The starting design is an 88-residue helical minibinder, modelled against a cupin domain-containing protein from Nevskiaceae.

Target sequence: MDRQQFQTELSRDGFGDAIAGEYAPGRVNPDHTHPFEVRGLVVQGYMAITGDGEVQRCGPGDVFVMHCGQTHREEVGPDGCRYLYGSRTLED

Starting binder: GLSIADKKRILRRALASYGKRFRDLSKKHQKALLKVVADIAKGESLSDAQKKLTAAGFTLESDTLLVIFIRDVRFLVLQDQAKKKANQ

Modelled complex:
């Protein structure tokens, strides 16, 4: 998926404007959750996201998803990871 | 701008991911968190927000989790701002 298509889909589905992020090579985010839905797009490098017994292996052009309250762990490849992502709060 | 009630609502949601309740925190931590939410809403960097929380003694299990928490707060602020804009 390219960057422009990704932003169009985020806007369509209520995720707002994509925000750029970057993780250093080899970074590990331990198990954590978010109080909102997340969609992301890897634009450079690599990241693996493990949650609910599944692994999302994401290189450039790959979309990742994290559900509200889903416990997940993130592991960044040896060249780091540059990505775009948005969030959507579920109703109160 | 964010009301005090909005700031507390945002913090309650973000803290819940770490098994914490805003009302159980020290007054020092509550004050620092409310200030950081306000500063994030004005465009403060995550690094500066992290420094303020660390200076107040607010911690999580790791610095990595603290950064993730601050990013969660920023997303909740952005979603609140977008919701208010859409309702104008």
């Amino acid at each position: 998926m390219d960057r422009q298509q990704f932003q169009t889909e985020l806007s369509r589905d209520g995720f707002g404007d994509a925000i750029a992020g970057e993780y250093a090579p080899g970074r590990v985010n331990p198990d954590h959750t978010h109080p909102f839905e997340v969609r992301g797009l890897v634009v450079q490098g690599y990241m693996a996201i493990t949650g609910d017994g599944e692994v999302q292996r994401c290189g450039p052009g790959d979309v990742f998803v994290m559900h509200c309250g889903q416990t997940h762990r993130e592991e960044v490849g040896p060249d780091g990871c540059r990505y775009l992502y948005g969030s959507r709060t579920l109703e109160d | 701008g964010l009301s005090i009630a909005d700031k507390k609502r945002i913090l309650r949601r973000a803290l819940a991911s770490y098994g914490k309740r805003f009302r159980d925190l020290s007054k020092k931590h509550q004050k620092a968190l409310l200030k950081v939410v306000a500063d994030i809403a004005k465009g403060e960097s995550l690094s500066d927000a992290q420094k303020k929380l660390t200076a107040a003694g607010f911690t999580l299990e790791s610095d990595t989790l603290l950064v993730i928490f601050i990013r969660d707060v920023r997303f909740l602020v952005l979603q609140d701002q977008a919701k208010k804009k859409a309702n104008q």

The binder lays its fourth helix across the target's strands and loops. Along that helix, Thr64, Leu65 and Ile68 meet the target's stretch from Asn29 to His32, Arg71 reaches a group of tyrosines, and Asp72, Phe75, Leu76 and Gln79 cover the region around target Phe36 and Thr89. From the first helix, Ser17 hydrogen bonds to target Thr33.

All the structures and effects described here come from computation, not from experiment. Each round alters the best design so far, called the template.

## Round 1: F75M

Binder Phe75 rests against target Ile19, Phe36, Tyr85, Gly86 and Ser87. What happens with methionine in its place?

Prediction: The variant is expected to be a much stronger binder, and it becomes the template. Met75 touches the same residues, and binder Leu78 gains a contact with target Ile19. A flexible, nonpolar chain may fit this mostly strand surface better than a rigid ring, letting the helix settle.

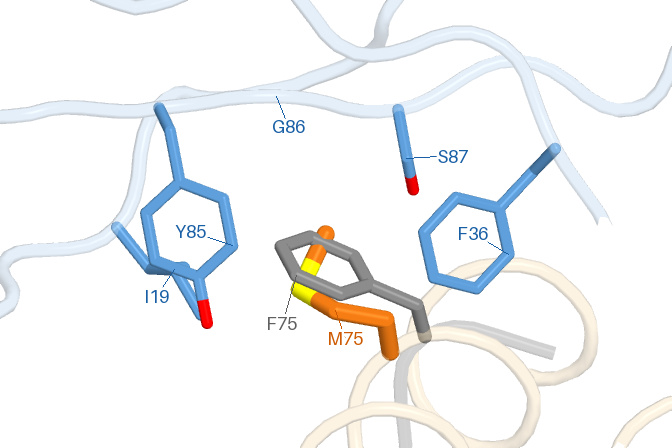
F75M beside target Ile19, Phe36, Tyr85, Gly86 and Ser87, with the old side chain in gray, the new one in orange and target residues in blue. Each close-up shows one of several predicted models, with close polar atoms joined by dashes; the text goes by what most predictions agree on, which may be fewer bonds.

## Round 2: S17L, T64Y and D72W

Binder Ser17 hydrogen bonds to target Thr33, while binder Thr64 lies against Asn29 and Pro30. Binder Asp72 hydrogen bonds to target His34 and nestles against it, Pro35 and Phe36. How do larger residues fare at all three?

Prediction: Together they are predicted to weaken binding greatly, so the template stays. No reliable bound arrangement emerges. Crowding or lost hydrogen bonds could be responsible, but this round cannot separate the changes.

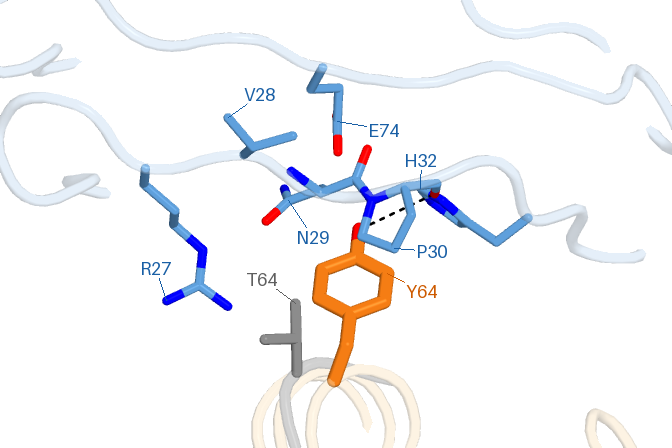
T64Y with nearby target residues, including Asn29, Pro30 and His32.

## Round 3: Y18E

Tyr18, on the binder's first helix, only grazes target His32. What does glutamate do here?

Prediction: A weaker binder is expected, and Tyr18 is kept. Glu18 makes no lasting contact with the target. So small a lost contact hardly explains the result, though the ring might help support the binder's own fold.

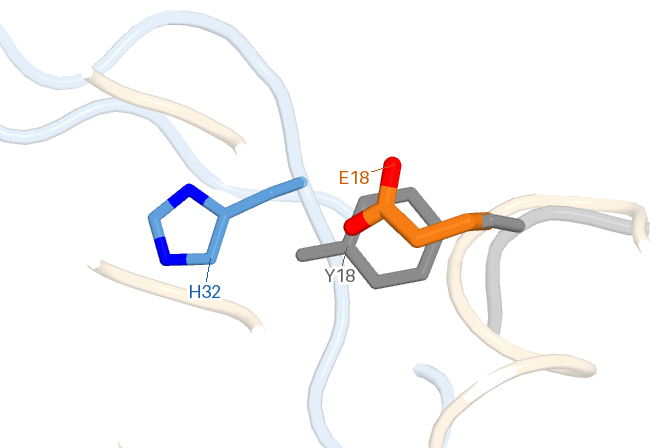
Y18E near target His32.

## Round 4: D72F

Binder Asp72 sits against the target's His34, Pro35 and Phe36 loop, hydrogen bonded to the histidine. How does phenylalanine compare?

Prediction: This change is predicted to weaken binding sharply and is dropped. The binder can no longer be placed on the target with confidence. Phenylalanine cannot supply the hydrogen bond, a likely cause, and its bulk may add to the problem.

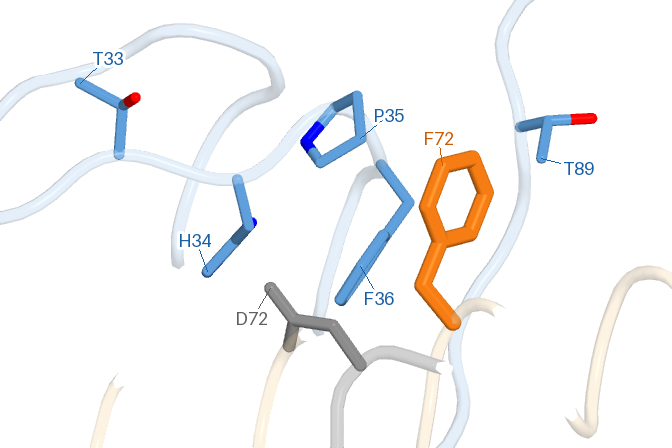
D72F beside target Thr33, His34, Pro35, Phe36 and Thr89.

## Round 5: R71Q

In the template, binder Arg71 leans on target Tyr23 and hydrogen bonds to Tyr83. What if it becomes glutamine?

Prediction: R71Q is predicted to strengthen binding and is carried forward. Gln71 hydrogen bonds to target Tyr23 and gives up the bond to Tyr83. A shorter, neutral amide may suit these tyrosines because it offers a polar partner without the cost of partly burying a charge.

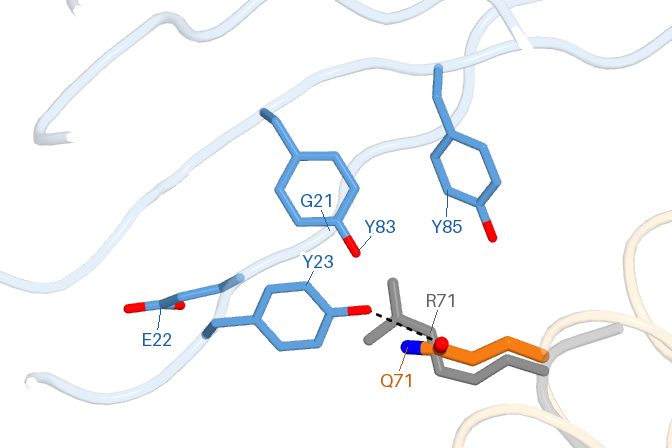
R71Q with target residues including Tyr23, Tyr83 and Tyr85.

## Round 6: R13K, E44K and D80V

Arg13, on the binder's first helix, brushes target Pro35 and Thr89. The binder's Glu44, in a loop, and Asp80, on the fourth helix, have no consistent target contact. What comes of changing all three?

Prediction: The result is expected to be a stronger binder, and all three changes enter the template. Lys13 settles against target Pro35, while Lys44 and Val80 still lack a regular partner. The new packing may help, as may removing negative charges from a binder facing an overall acidic target, but no single change can take the credit.

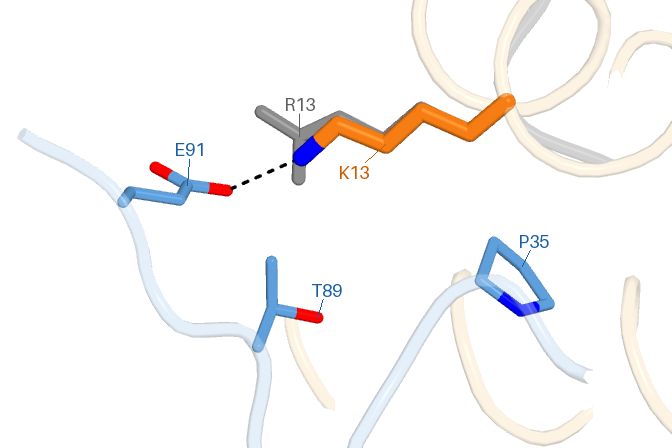
R13K near target Pro35, Thr89 and Glu91.

## Round 7: Q79N

Binder Gln79 hydrogen bonds to target Ser87 and Thr89. What does shortening it to asparagine do?

Prediction: Binding is expected to stay about the same, and Gln79 remains. Asn79 reaches target Ser87 but loses Thr89, suggesting that the latter bond adds little.

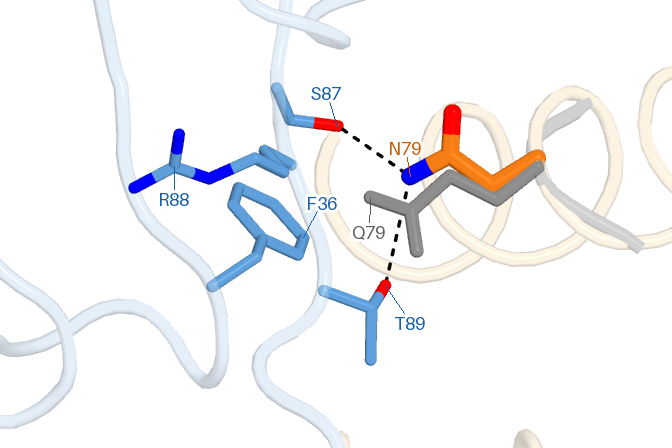
Q79N beside target Phe36, Ser87, Arg88 and Thr89.

## Round 8: S17A, T64P and Q79E

Binder Ser17 now only skims target Thr33, His34 and Pro35. Binder Thr64 contacts target Asn29 and Pro30, and binder Gln79 bonds to Ser87 and Thr89. How do alanine, proline and glutamate compare?

Prediction: Predicted binding is essentially unchanged, as is the template. Ala17 lightly touches target Thr33, Pro64 keeps only target Pro30, and Glu79 hydrogen bonds to target Thr89, including its backbone. These sites seem tolerant, although gains and losses could be cancelling.

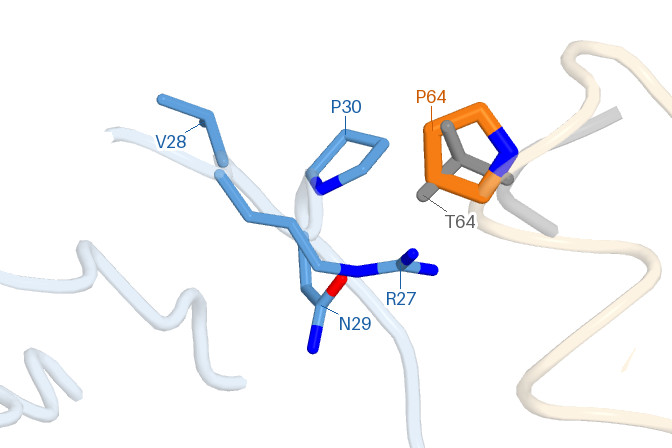
T64P alongside target Arg27, Val28, Asn29 and Pro30.

## Round 9: L65Y, Q71M and D72K

Binder Leu65 rests on target Pro30, while binder Gln71 and Asp72 hydrogen bond to target Tyr23 and His34, respectively. What follows from replacing them together?

Prediction: The variant is expected to be a far weaker binder and is set aside. Its position on the target is too uncertain to read contacts from. Reversing the charge at position 72 is a plausible cause, given round 4, but the other changes may contribute.

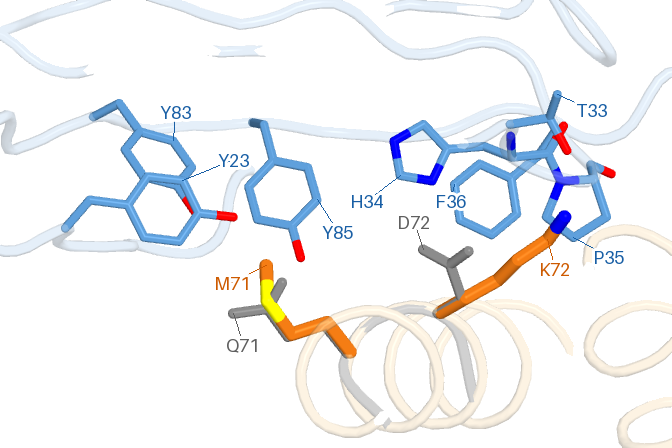
D72K and Q71M overlaid on the template's pose, with target residues including Tyr23, His34, Phe36 and Tyr85.

## Round 10: S17A

Binder Ser17 sits at the fringe of target Thr33, His34 and Pro35. What does alanine do on its own?

Prediction: No real change in binding is predicted, so serine stays. Ala17 retains a faint contact with target Thr33. The serine hydroxyl appears to contribute little in this template.

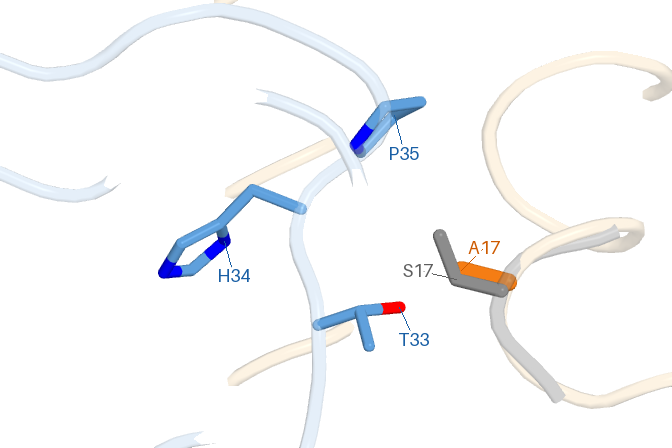
S17A near target Thr33, His34 and Pro35.

## Round 11: I68T

Binder Ile68 fits against target Asn29 and His32. How does the smaller, more polar threonine fare?

Prediction: I68T is predicted to weaken binding and is not adopted. Thr68 keeps target His32 but loses Asn29, probably because it has too little nonpolar bulk to span both.

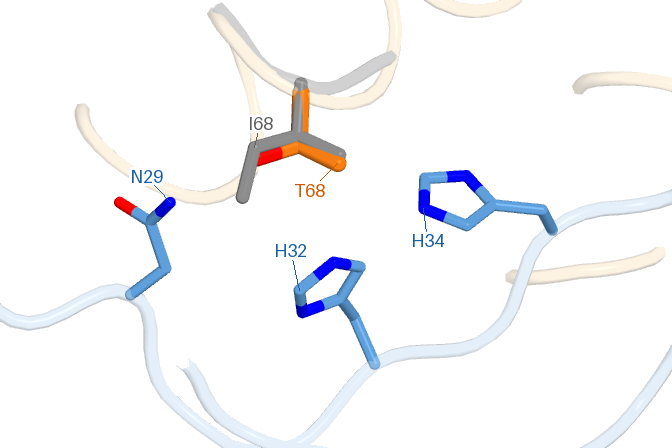
I68T beside target Asn29, His32 and His34.

## Round 12: K13N

Binder Lys13 lies along target Pro35. What happens with asparagine?

Prediction: The variant is expected to bind about as well, and the template keeps Lys13. Asn13 scarcely reaches target Pro35, which suggests that neither this contact nor the charge here matters much.

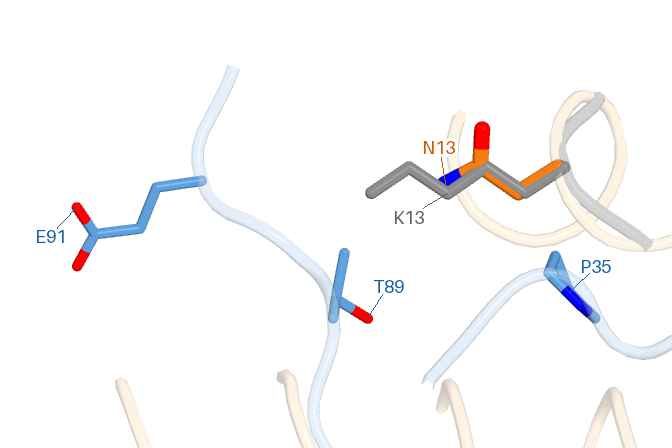
K13N with target Pro35, Thr89 and Glu91.

## Round 13: L78V

Binder Leu78 presses against Ile19 on a target strand. What is the effect of trimming it to valine?

Prediction: Modelled binding holds roughly level, and leucine is retained. Val78 only grazes target Ile19, so this contact looks peripheral and is unlikely to be the main source of the gain in round 1.

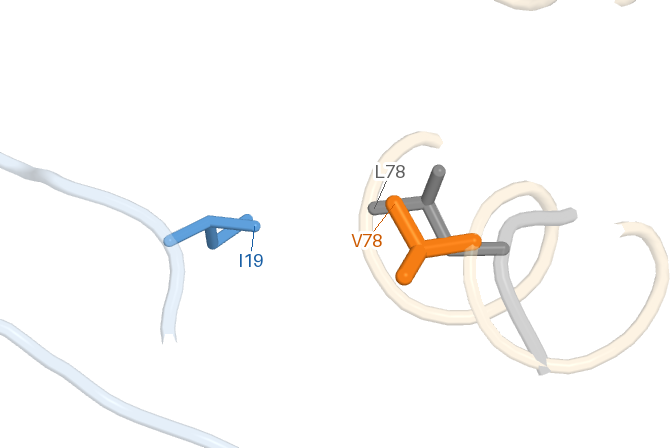
L78V next to target Ile19.

## Round 14: S17H, L65V and Q71H

Binder Ser17 brushes the target loop around His34, binder Leu65 contacts Pro30, and binder Gln71 bonds to Tyr23. What do two histidines and a valine bring?

Prediction: A much weaker binder is expected, leaving the template as it is. No dependable picture of the complex emerges, so contacts cannot identify the cause. Either ring might fit poorly, or valine might fall short of target Pro30.

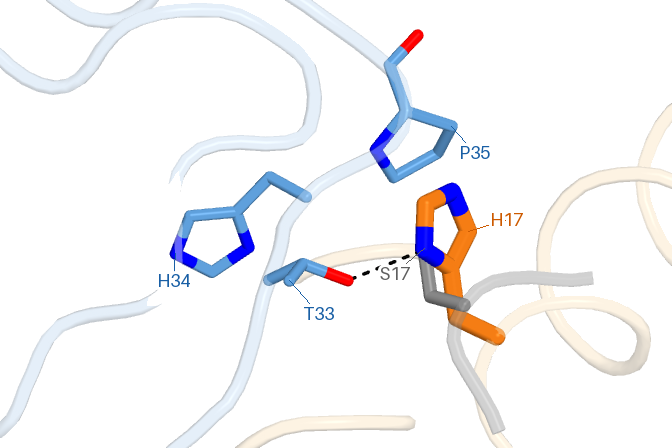
S17H beside target Thr33, His34 and Pro35.

## Round 15: V67T

Val67, on the binder's fourth helix, makes only glancing contact with target Arg27. What does the similarly shaped threonine do?

Prediction: The change is predicted to be about neutral for binding and is not taken up. Thr67 touches target Arg27 just as lightly, and its hydroxyl apparently finds no useful partner.

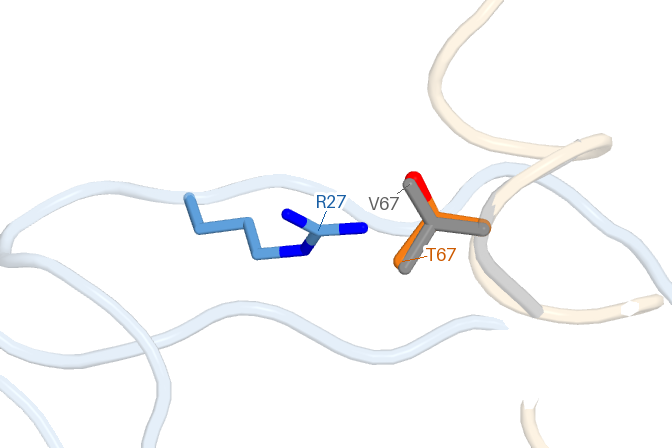
V67T near target Arg27.

## Round 16: D72T

Binder Asp72 hydrogen bonds to target His34 and also contacts Pro35 and Phe36. How does threonine, another small polar residue, compare?

Prediction: D72T is predicted to weaken binding greatly, so aspartate stays. Thr72 still meets target Pro35 and Phe36, and binder Leu76 picks up Pro35, but both the bond and the packing with His34 disappear. Since a small replacement also fares badly, the aspartate's pairing with that histidine probably matters more than size alone.

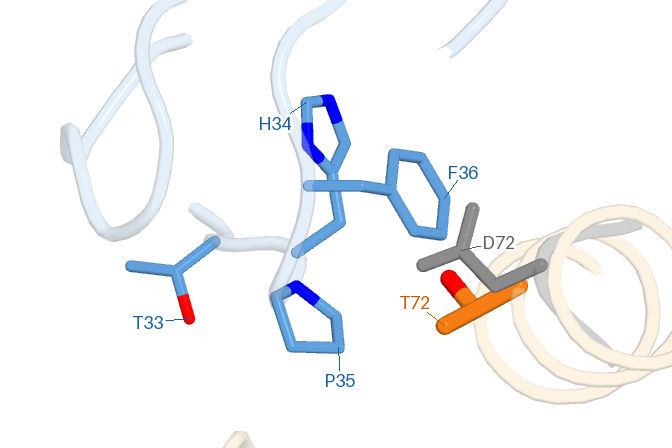
D72T with target Thr33, His34, Pro35 and Phe36.

## Round 17: I68L

Binder Ile68 spans target Asn29 and His32. What happens with its isomer, leucine?

Prediction: Comparable binding is expected, and Ile68 remains. Leu68 preserves both contacts. Taken with I68T, this suggests that nonpolar bulk counts for more here than the exact branching.

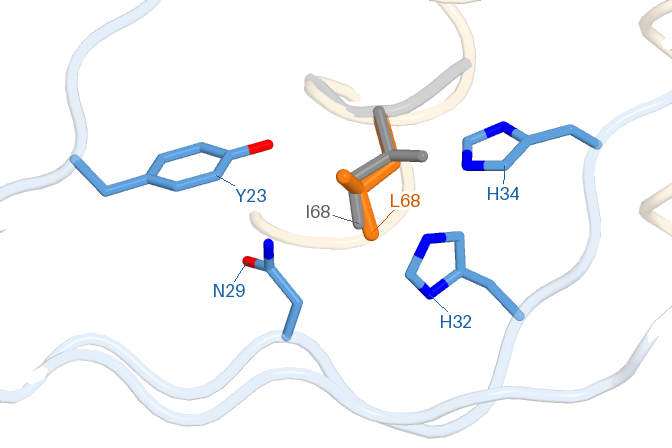
I68L among target Tyr23, Asn29, His32 and His34.

## What this target wants

The best design overall is the template from round 6, carrying R13K, E44K, R71Q, F75M and D80V. Its interface is modelled with confidence, and it is expected to be a much stronger binder than the start.

Final binder: GLSIADKKRILRKALASYGKRFRDLSKKHQKALLKVVADIAKGKSLSDAQKKLTAAGFTLESDTLLVIFIQDVRMLVLQVQAKKKANQ

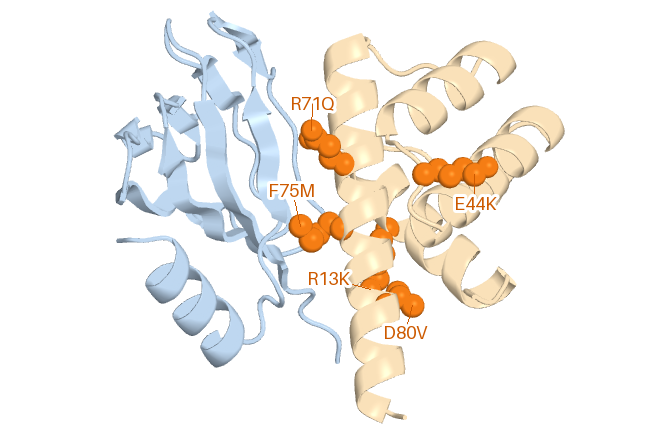
The whole final complex, with the target in pale blue, the binder in pale orange and side chains that differ from the start as orange spheres.

The predictions favor an interface carried by binder positions 68, 71, 72 and 75, on one face of the fourth helix. They prefer isoleucine or leucine at 68, against target Asn29 and His32, and glutamine over arginine at 71, bonded to target Tyr23. Aspartate at 72, paired with target His34, outranks every replacement tried. At 75, flexible methionine is strongly preferred to phenylalanine on the patch around target Ile19, Phe36 and Tyr85.

Around this core, binder Thr64 and Leu65 cover target Pro30, binder Arg74 and Leu76 rest on Ile19 and Phe36, respectively, and binder Lys83 forms a salt bridge with target Glu91, though none of these is tested alone. Binder positions 13, 17, 67, 78 and 79 accept modest changes with little predicted effect.

The predictions argue against replacing the binder's Asp72, putting a small polar residue at 68, or exchanging Tyr18 for glutamate, even though that tyrosine hardly meets the target.